# Single substitutions in a nanobody designed against a putative pterin-4-alpha-carbinolamine dehydratase

The target, a putative pterin-4-alpha-carbinolamine dehydratase from Spirochaetaceae, had the sequence: MDKLHMQQCKPCRGDEPALTQDEIELFLEQVPAWKLYQAQEGPRITRGFSFDDFSQALSFTDRVGQLAEQQGHHPRITTEWGKVEVSWWTHKISGLHTNDFIMASRTDKLYDEFSGAAS

The starting nanobody had the sequence: QVQLVESGGGLVQAGGSLRLSCAASGRSDKILRQGWFRQAPGKERDIVAAIFRDIDFTYYADSVKGRFTISRDNAKNTVYLQMNSLKPEDTAVYYCNARFGSGEPSGRKYSWGQGTQVTVSS

A model of the two together, with the target as the first chain:
């Protein structure tokens, strides 16, 4: 079940606490392809996506960018031949917010539609 | 300032049902997440279910999916855990929990109820 991709990001106030470690674990169960990693400024979630060539990778990158603009929440995207890596975090709180998991789920849905792997 | 009071525990035969209630009193406007945890003898306290206030997301542990339902009545400031098809393995002390956002005056991160015993006989 994947309800997260159906939800909208909400504005994150700067005084809102980051998700706790136990909450991060609950949300990661909903996006099992994403990995938690510690960046210099705090935790992020990241996933790599595979493609046949650079053109497809760039096209996916653009669609992730458009999703980010629509939801008002923006990732780091690294694009290379046949691969896109996407990382979500909430800069204002130097950590993870529910928005990051909404966007991870929406990114997964985009990839499924992009690759034609419906599930 | 937020106090959590559980009710609804008890003894029930396997296959039966119970409904736990967790009433929150005091300033509940800073609660971000409410949940149910349980602790069986000799085991760690584990999450059972959680409901978030700012997102339409409920979580269930795999062991209770399809049998337990968490819900919230905002008018009564009460969270419920409907427990159906109970098994002896569900026997535990059940705790209600609330996690707070920013602006909570005491600086508290969590509030816990005192626990209610659920015993499922075979």
């Amino acid at each position: 079940m994947d309800k997260l991709h159906m939800q909208q990001c909400k504005p994150c106030r700067g005084d809102e606490p980051a998700l706790t470690q136990d909450e991060i674990e609950l949300f990661l169960e909903q996006v099992p392809a994403w990995k938690l990693y510690q960046a210099q400024e705090g935790p992020r979630i990241t996933r790599g996506f595979s493609f046949d060539d650079f053109s497809q990778a760039l096209s996916f990158t653009d669609r992730v960018g458009q999703l980010a603009e629509q939801q008002g929440h923006h990732p780091r995207i690294t694009t290379e031949w046949g691969k896109v890596e996407v990382s979500w975090w909430t800069h204002k709180i130097s950590g993870l917010h529910t928005n990051d998991f909404i966007m991870a789920s929406r990114t997964d849905k985009l990839y499924d539609e992009f690759s034609g792997a419906a599930s | 300032q937020v106090q959590l009071v559980e009710s609804g525990g008890g003894l029930v035969q396997a296959g039966g049902s119970l409904r736990l209630s967790c009433a929150a009193s005091g300033r509940s406007d800073k609660i971000l997440r409410q949940g149910w945890f349980r602790q069986a003898p000799g085991k760690e306290r584990d999450i059972v279910a959680a409901i978030f206030r700012d997102i339409d997301f409920t979580y269930y542990a795999d062991s209770v999916k399809g049998r337990f339902t968490i819900s919230r009545d905002n008018a009564k400031n009460t969270v419920y855990l409907q427990m159906n098809s109970l098994k002896p393995e569900d026997t535990a002390v059940y705790y209600c929990n609330a996690r707070f956002g920013s602006g909570e005056p005491s600086g508290r991160k969590y509030s816990w109820g005192q626990g209610t015993q659920v015993t499922v006989s075979s």

The site combined a helical surface of the target, including E23, L26, F27 and Q30, with neighbouring loops, one of which carried D15 and P17. The nanobody's CDR2 lay across the helical surface, while CDR1 and CDR3 reached E23 and that loop. Residues are numbered sequentially along each chain, not by an antibody scheme.

All structures, and the effect of every substitution, were inferred by computation rather than measured. Each mutant was compared with its parent, the best design up to that point.

## F57Y

Binder F57, in CDR2, rested against target F27 and Q30. When tyrosine was introduced, the predicted complex was far weaker, and the starting design was kept. The mutant could not be placed reliably on the target. The added hydroxyl may have been hard to accommodate beside a largely nonpolar patch.

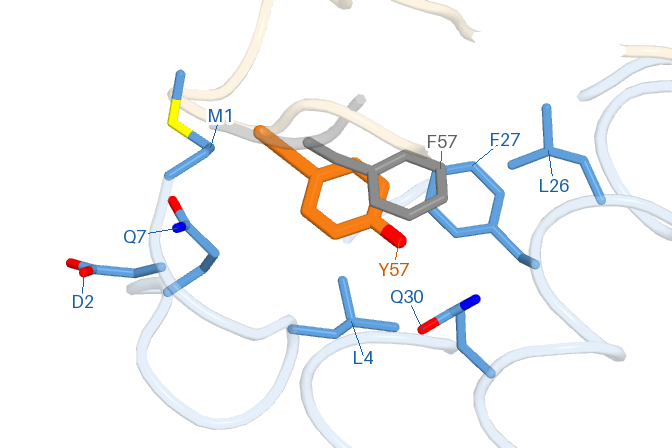
F57Y near target L26, F27 and Q30, with the old side chain in gray, the new one in orange and target residues in blue. In every panel, a dashed line is a polar contact in that particular model; some don't hold up in repeat predictions, and the text doesn't count them.

## G101A

Binder G101, in CDR3, only grazed target P17. Compared with the parent, G101A produced tighter predicted binding and was carried forward. Alanine still hardly met P17. Elsewhere, binder I55 gained contact with target L4, while binder R33 lost its salt bridge to target D22 and binder S102 its hydrogen bond to the target D15 backbone. These changes did not clearly explain the gain, although replacing glycine may have restrained the loop.

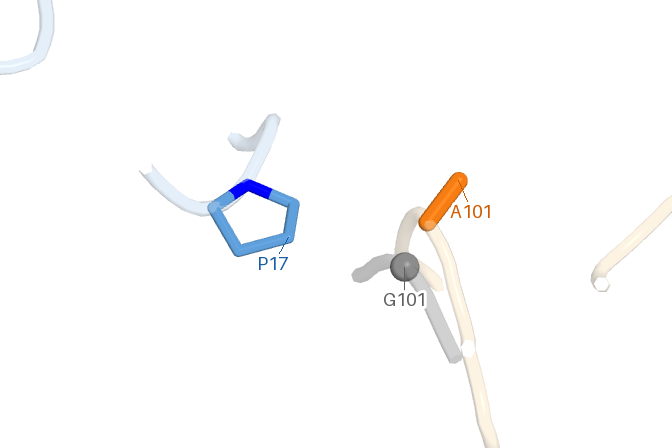
G101A beside target P17.

## F52W

Binder F52, in CDR2, lay against target E23, L26 and F27. With tryptophan there, the computed verdict was severe impairment, and the parent was retained. No dependable binding arrangement emerged, perhaps because the indole was too large for a space that suited a phenyl ring.

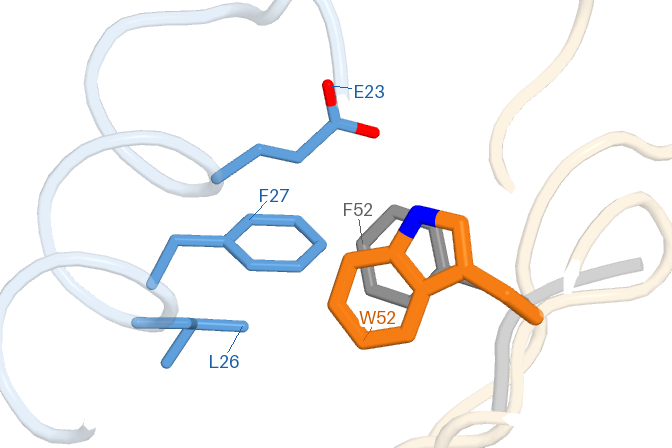
F52W with target E23, L26 and F27.

## R33T

Binder R33, in CDR1, leaned on target E23 and formed a salt bridge with it. Under R33T, the modelled interface became weaker, so the substitution was dropped. The nanobody adopted a different pose, in which threonine merely brushed target L26. A short, neutral side chain could not replace the charge pair, which had probably helped to orient the binder.

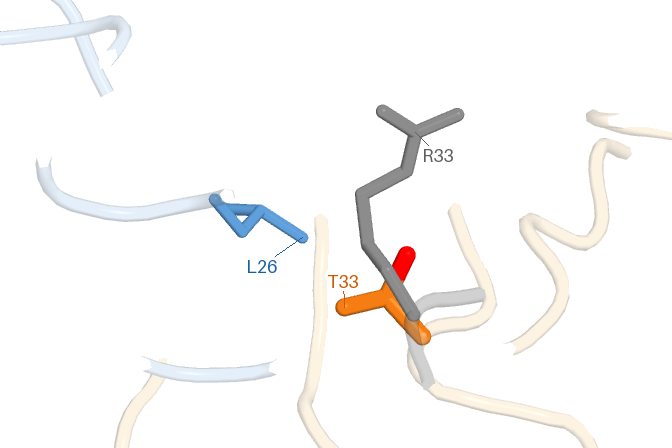
R33T near target L26, with the old binder superimposed on the new pose.

## F57Y

In the G101A parent, binder F57 contacted target L26, F27 and Q30. When tyrosine was introduced here, the predicted complex was weaker, and the parent stood. Y57 kept those contacts, reached target L4 and hydrogen-bonded to the L26 backbone, but binder I55 lost its own contact with L4. The new bond may not have repaid the cost of taking a hydroxyl out of water, consistent with the earlier tyrosine result.

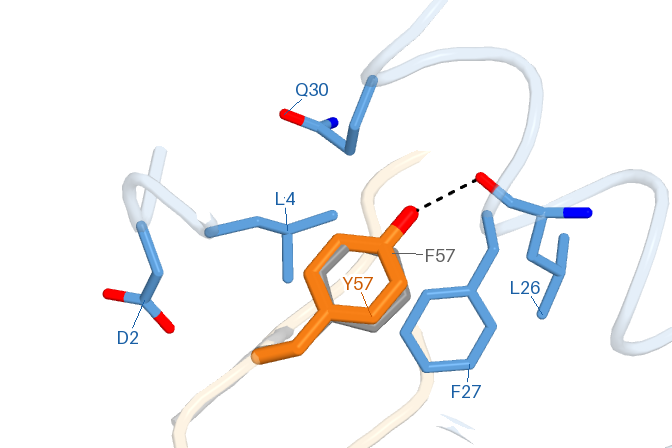
F57Y among target L4, L26, F27 and Q30.

## R108H

Binder R108, in CDR3, had no consistent contact with the target. Relative to the parent, R108H gave tighter predicted binding, and G101A+R108H became the new parent. Histidine settled against target P17, and binder S106 gained a main-chain hydrogen bond with the target D15 backbone. A compact, flat ring probably suited the proline surface better than a long, mobile arginine did.

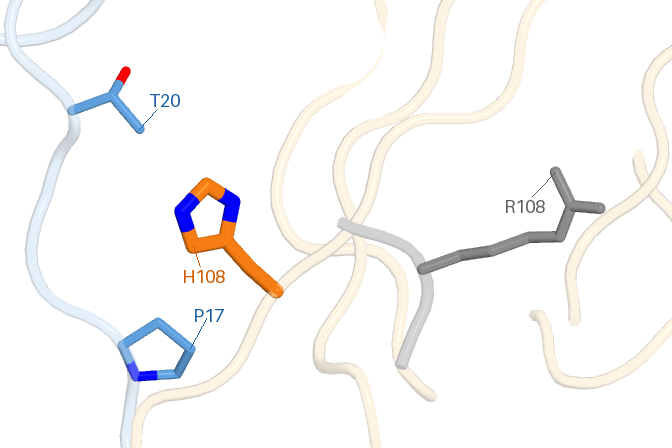
R108H near target P17 and T20, with the old binder superimposed on the new pose.

## F52W

In this parent, binder F52 touched target E23 and F27. The computed verdict on tryptophan was again severe impairment, and it was not kept. The mutant once more lacked a credible placement. The same result in two backgrounds suggested a size limit at this position.

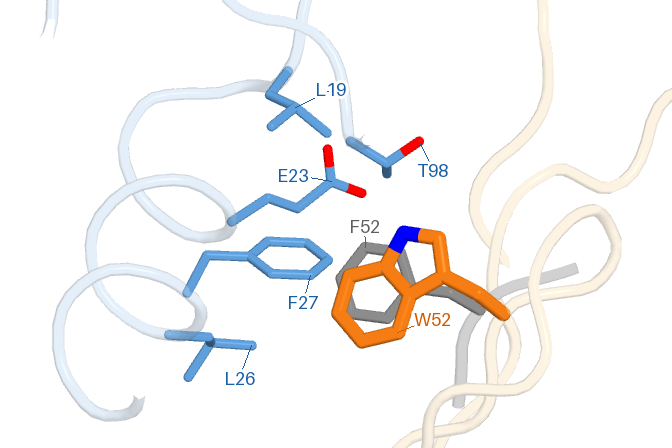
F52W with target L19, E23, L26 and F27.

## L32M

Binder L32, in CDR1, sat against target P17. Under L32M, the predicted interface became weaker, leaving the parent unchanged. Methionine made no lasting contact, and both the binder H108 contact with P17 and the binder S106 bond to target D15 disappeared. Branched leucine may have supported the arrangement around P17 in a way that flexible methionine could not.

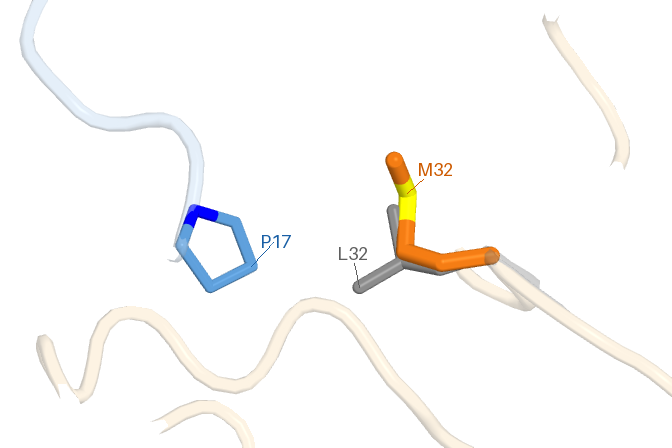
L32M beside target P17.

## R33G

Binder R33 still formed its salt bridge with target E23. When glycine was introduced, the modelled complex was far weaker, and the mutant was set aside. No trustworthy pose was obtained. As with threonine, the missing positive charge was a likely cause, and glycine may also have loosened CDR1.

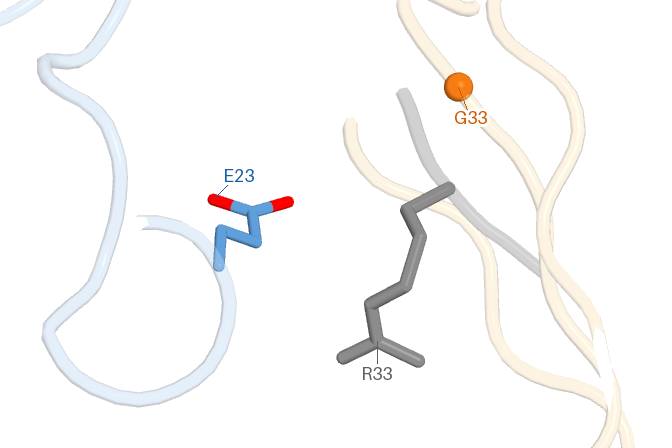
R33G near target E23.

## L32R

Arginine was next placed at binder position 32, where leucine contacted target P17. Compared with the parent, L32R produced far looser predicted binding and was discarded. Its position on the target was too uncertain for contacts to be assigned. A long, charged side chain was presumably a poor substitute at this nonpolar contact.

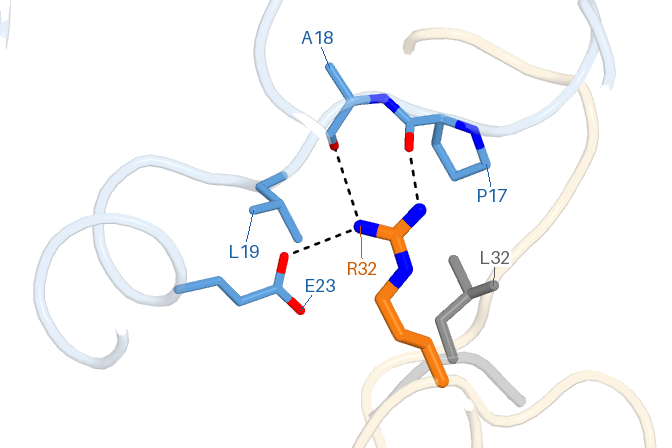
L32R near target P17, A18, L19 and E23.

## L32F

The same leucine, resting on target P17, was then changed to phenylalanine. The computed verdict was impairment, so leucine stayed. F32 touched target P17 and L19, binder R99 and S102 also reached P17, and R99 hydrogen-bonded to the target A18 backbone. However, the H108 contact with P17 and the S106 bond to D15 were lost, as with methionine. Leucine's shape therefore seemed to matter more than hydrophobicity alone.

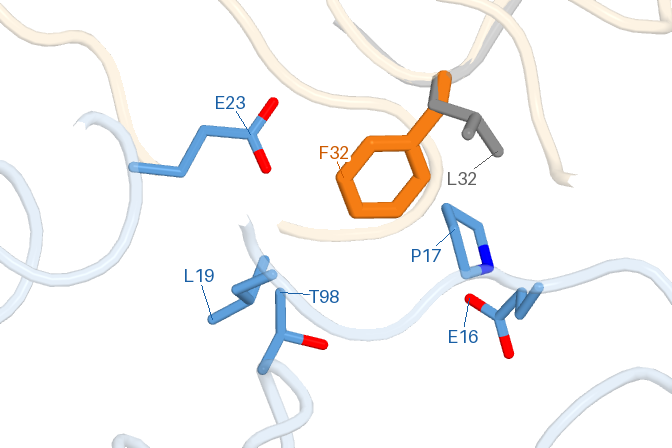
L32F with target P17, L19 and E23.

## D56E

Binder D56, in CDR2, made a backbone hydrogen bond to target Q7 and lay near the like charge of target D2. Under D56E, the predicted interface became neither stronger nor weaker, and aspartate was retained. Glutamate preserved the Q7 bond and was no longer close to D2, which gained a hydrogen bond from the backbone of binder T58. A contact made through the backbone plausibly left either acid acceptable.

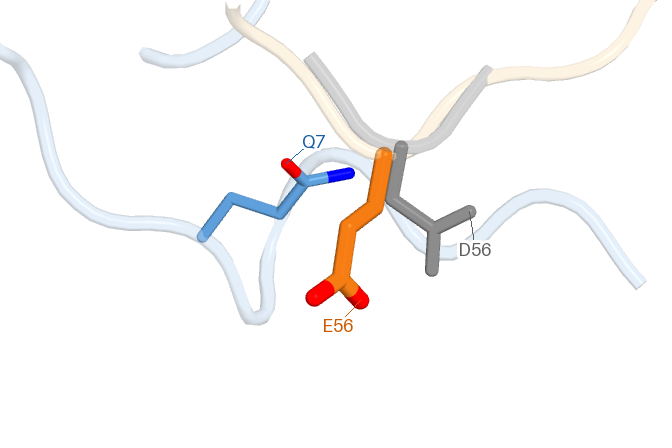
D56E beside target Q7.

## S106R

Binder S106, in CDR3, shared a main-chain hydrogen bond with target D15. When arginine was introduced, the predicted complex was tighter, and G101A+R108H+S106R became the parent. R106 kept that bond, lay along target D15 and I93, and hydrogen-bonded to the backbones of target G14 and K92. Binder R99 also gained a bond to the target A18 backbone. Arginine's reach and hydrogen-bond donors probably allowed it to bridge two target loops.

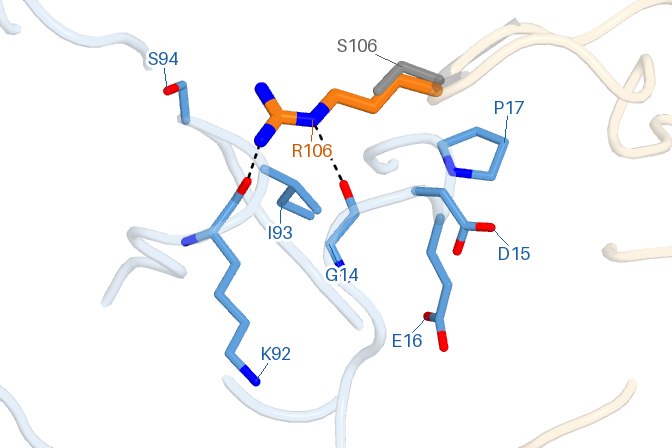
S106R with target G14, D15, K92 and I93.

## P105S

Binder P105, in CDR3, only skimmed target D15. Compared with the parent, P105S produced about equivalent predicted binding and was not adopted. Serine made similarly marginal contact with target G14 and D15, suggesting that neither side chain contributed much.

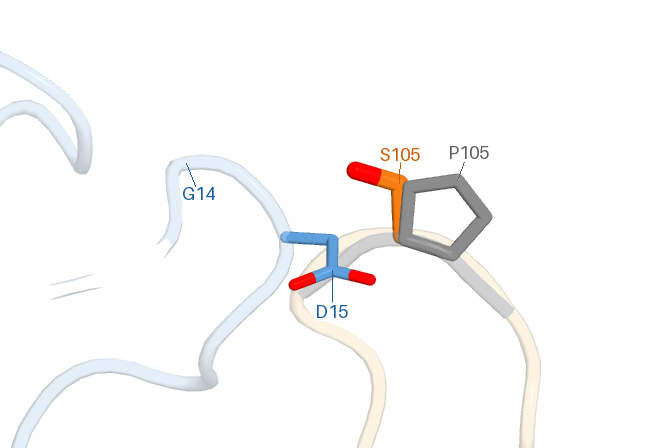
P105S near target G14 and D15.

## A101I

Binder A101 by now rested on target P17. With isoleucine, the computed verdict was essentially no change, and alanine remained. I101 contacted target D15 as well as P17, and binder K30 gained a salt bridge to D15. However, binder R106 lost its packing and main-chain bond with D15, and binder R99 lost its bond to target A18. The extra bulk appeared to exchange one set of contacts for another.

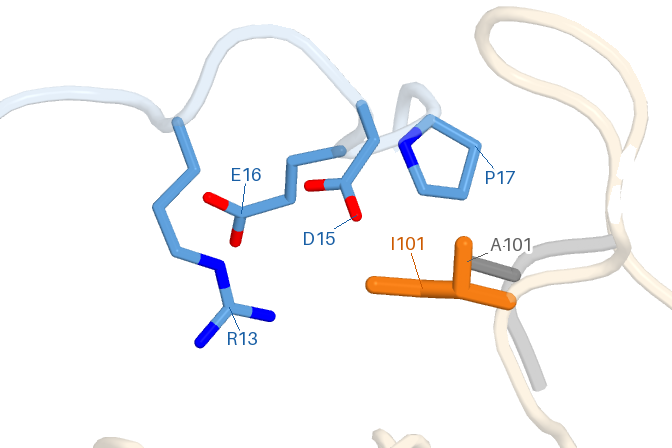
A101I with target D15 and P17.

## R106V

Binder R106 linked target G14 and D15 with K92 and I93. Under R106V, the modelled interface became weaker, and arginine was kept. Valine retained only the packing against D15. Binder Y59 gained a hydrogen bond to target E29, but binder F57 lost target L26 and binder R99 its bond to A18. Like serine, valine was probably too short to span the two loops.

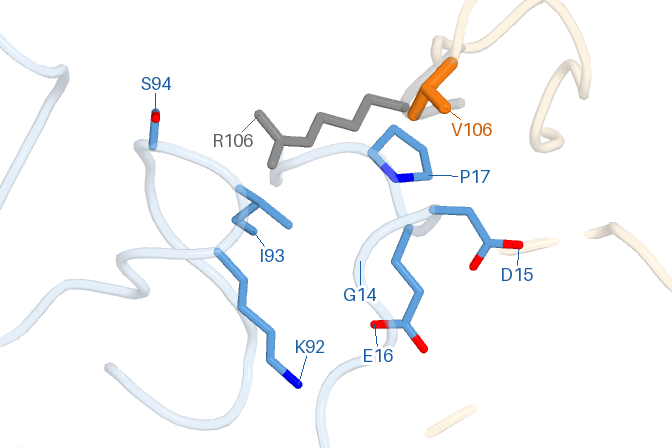
R106V with target G14, D15, K92 and I93.

## The final design and what the target favored

The best design was G101A+R108H+S106R, with all three substitutions in CDR3. Its interface was confidently modelled, and its predicted binding was far better than that of the starting nanobody.

Its sequence was: QVQLVESGGGLVQAGGSLRLSCAASGRSDKILRQGWFRQAPGKERDIVAAIFRDIDFTYYADSVKGRFTISRDNAKNTVYLQMNSLKPEDTAVYYCNARFASGEPRGHKYSWGQGTQVTVSS

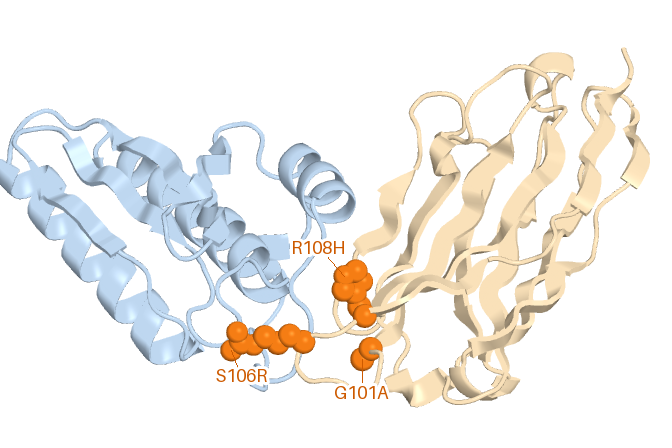
The final complex, with the target in pale blue, the binder in pale orange and side chains that differ from the start as orange spheres.

On the target's helical surface, the predictions favored phenylalanine at binder positions 52 and 57, both against target F27. Binder I47, I55 and Y59 completed this hydrophobic patch but were not varied. Target E23 called for a positive partner at binder position 33 and also paired with binder R99, which was likewise untested.

Around target P17, the predictions favored leucine at binder position 32, histidine over arginine at 108, and alanine over glycine at 101, where isoleucine added nothing. Arginine was preferred at 106, where it reached the backbones of target G14 and K92. Binder positions 56 and 105 each tolerated the one alternative tried.

The predictions argued against enlarging F52, adding a hydroxyl to F57, replacing L32 with methionine, phenylalanine or arginine, and exchanging R33 or R106 for a short, uncharged residue. New contacts alone did not ensure better predicted binding, particularly when they came at the expense of existing ones around target D15 and P17.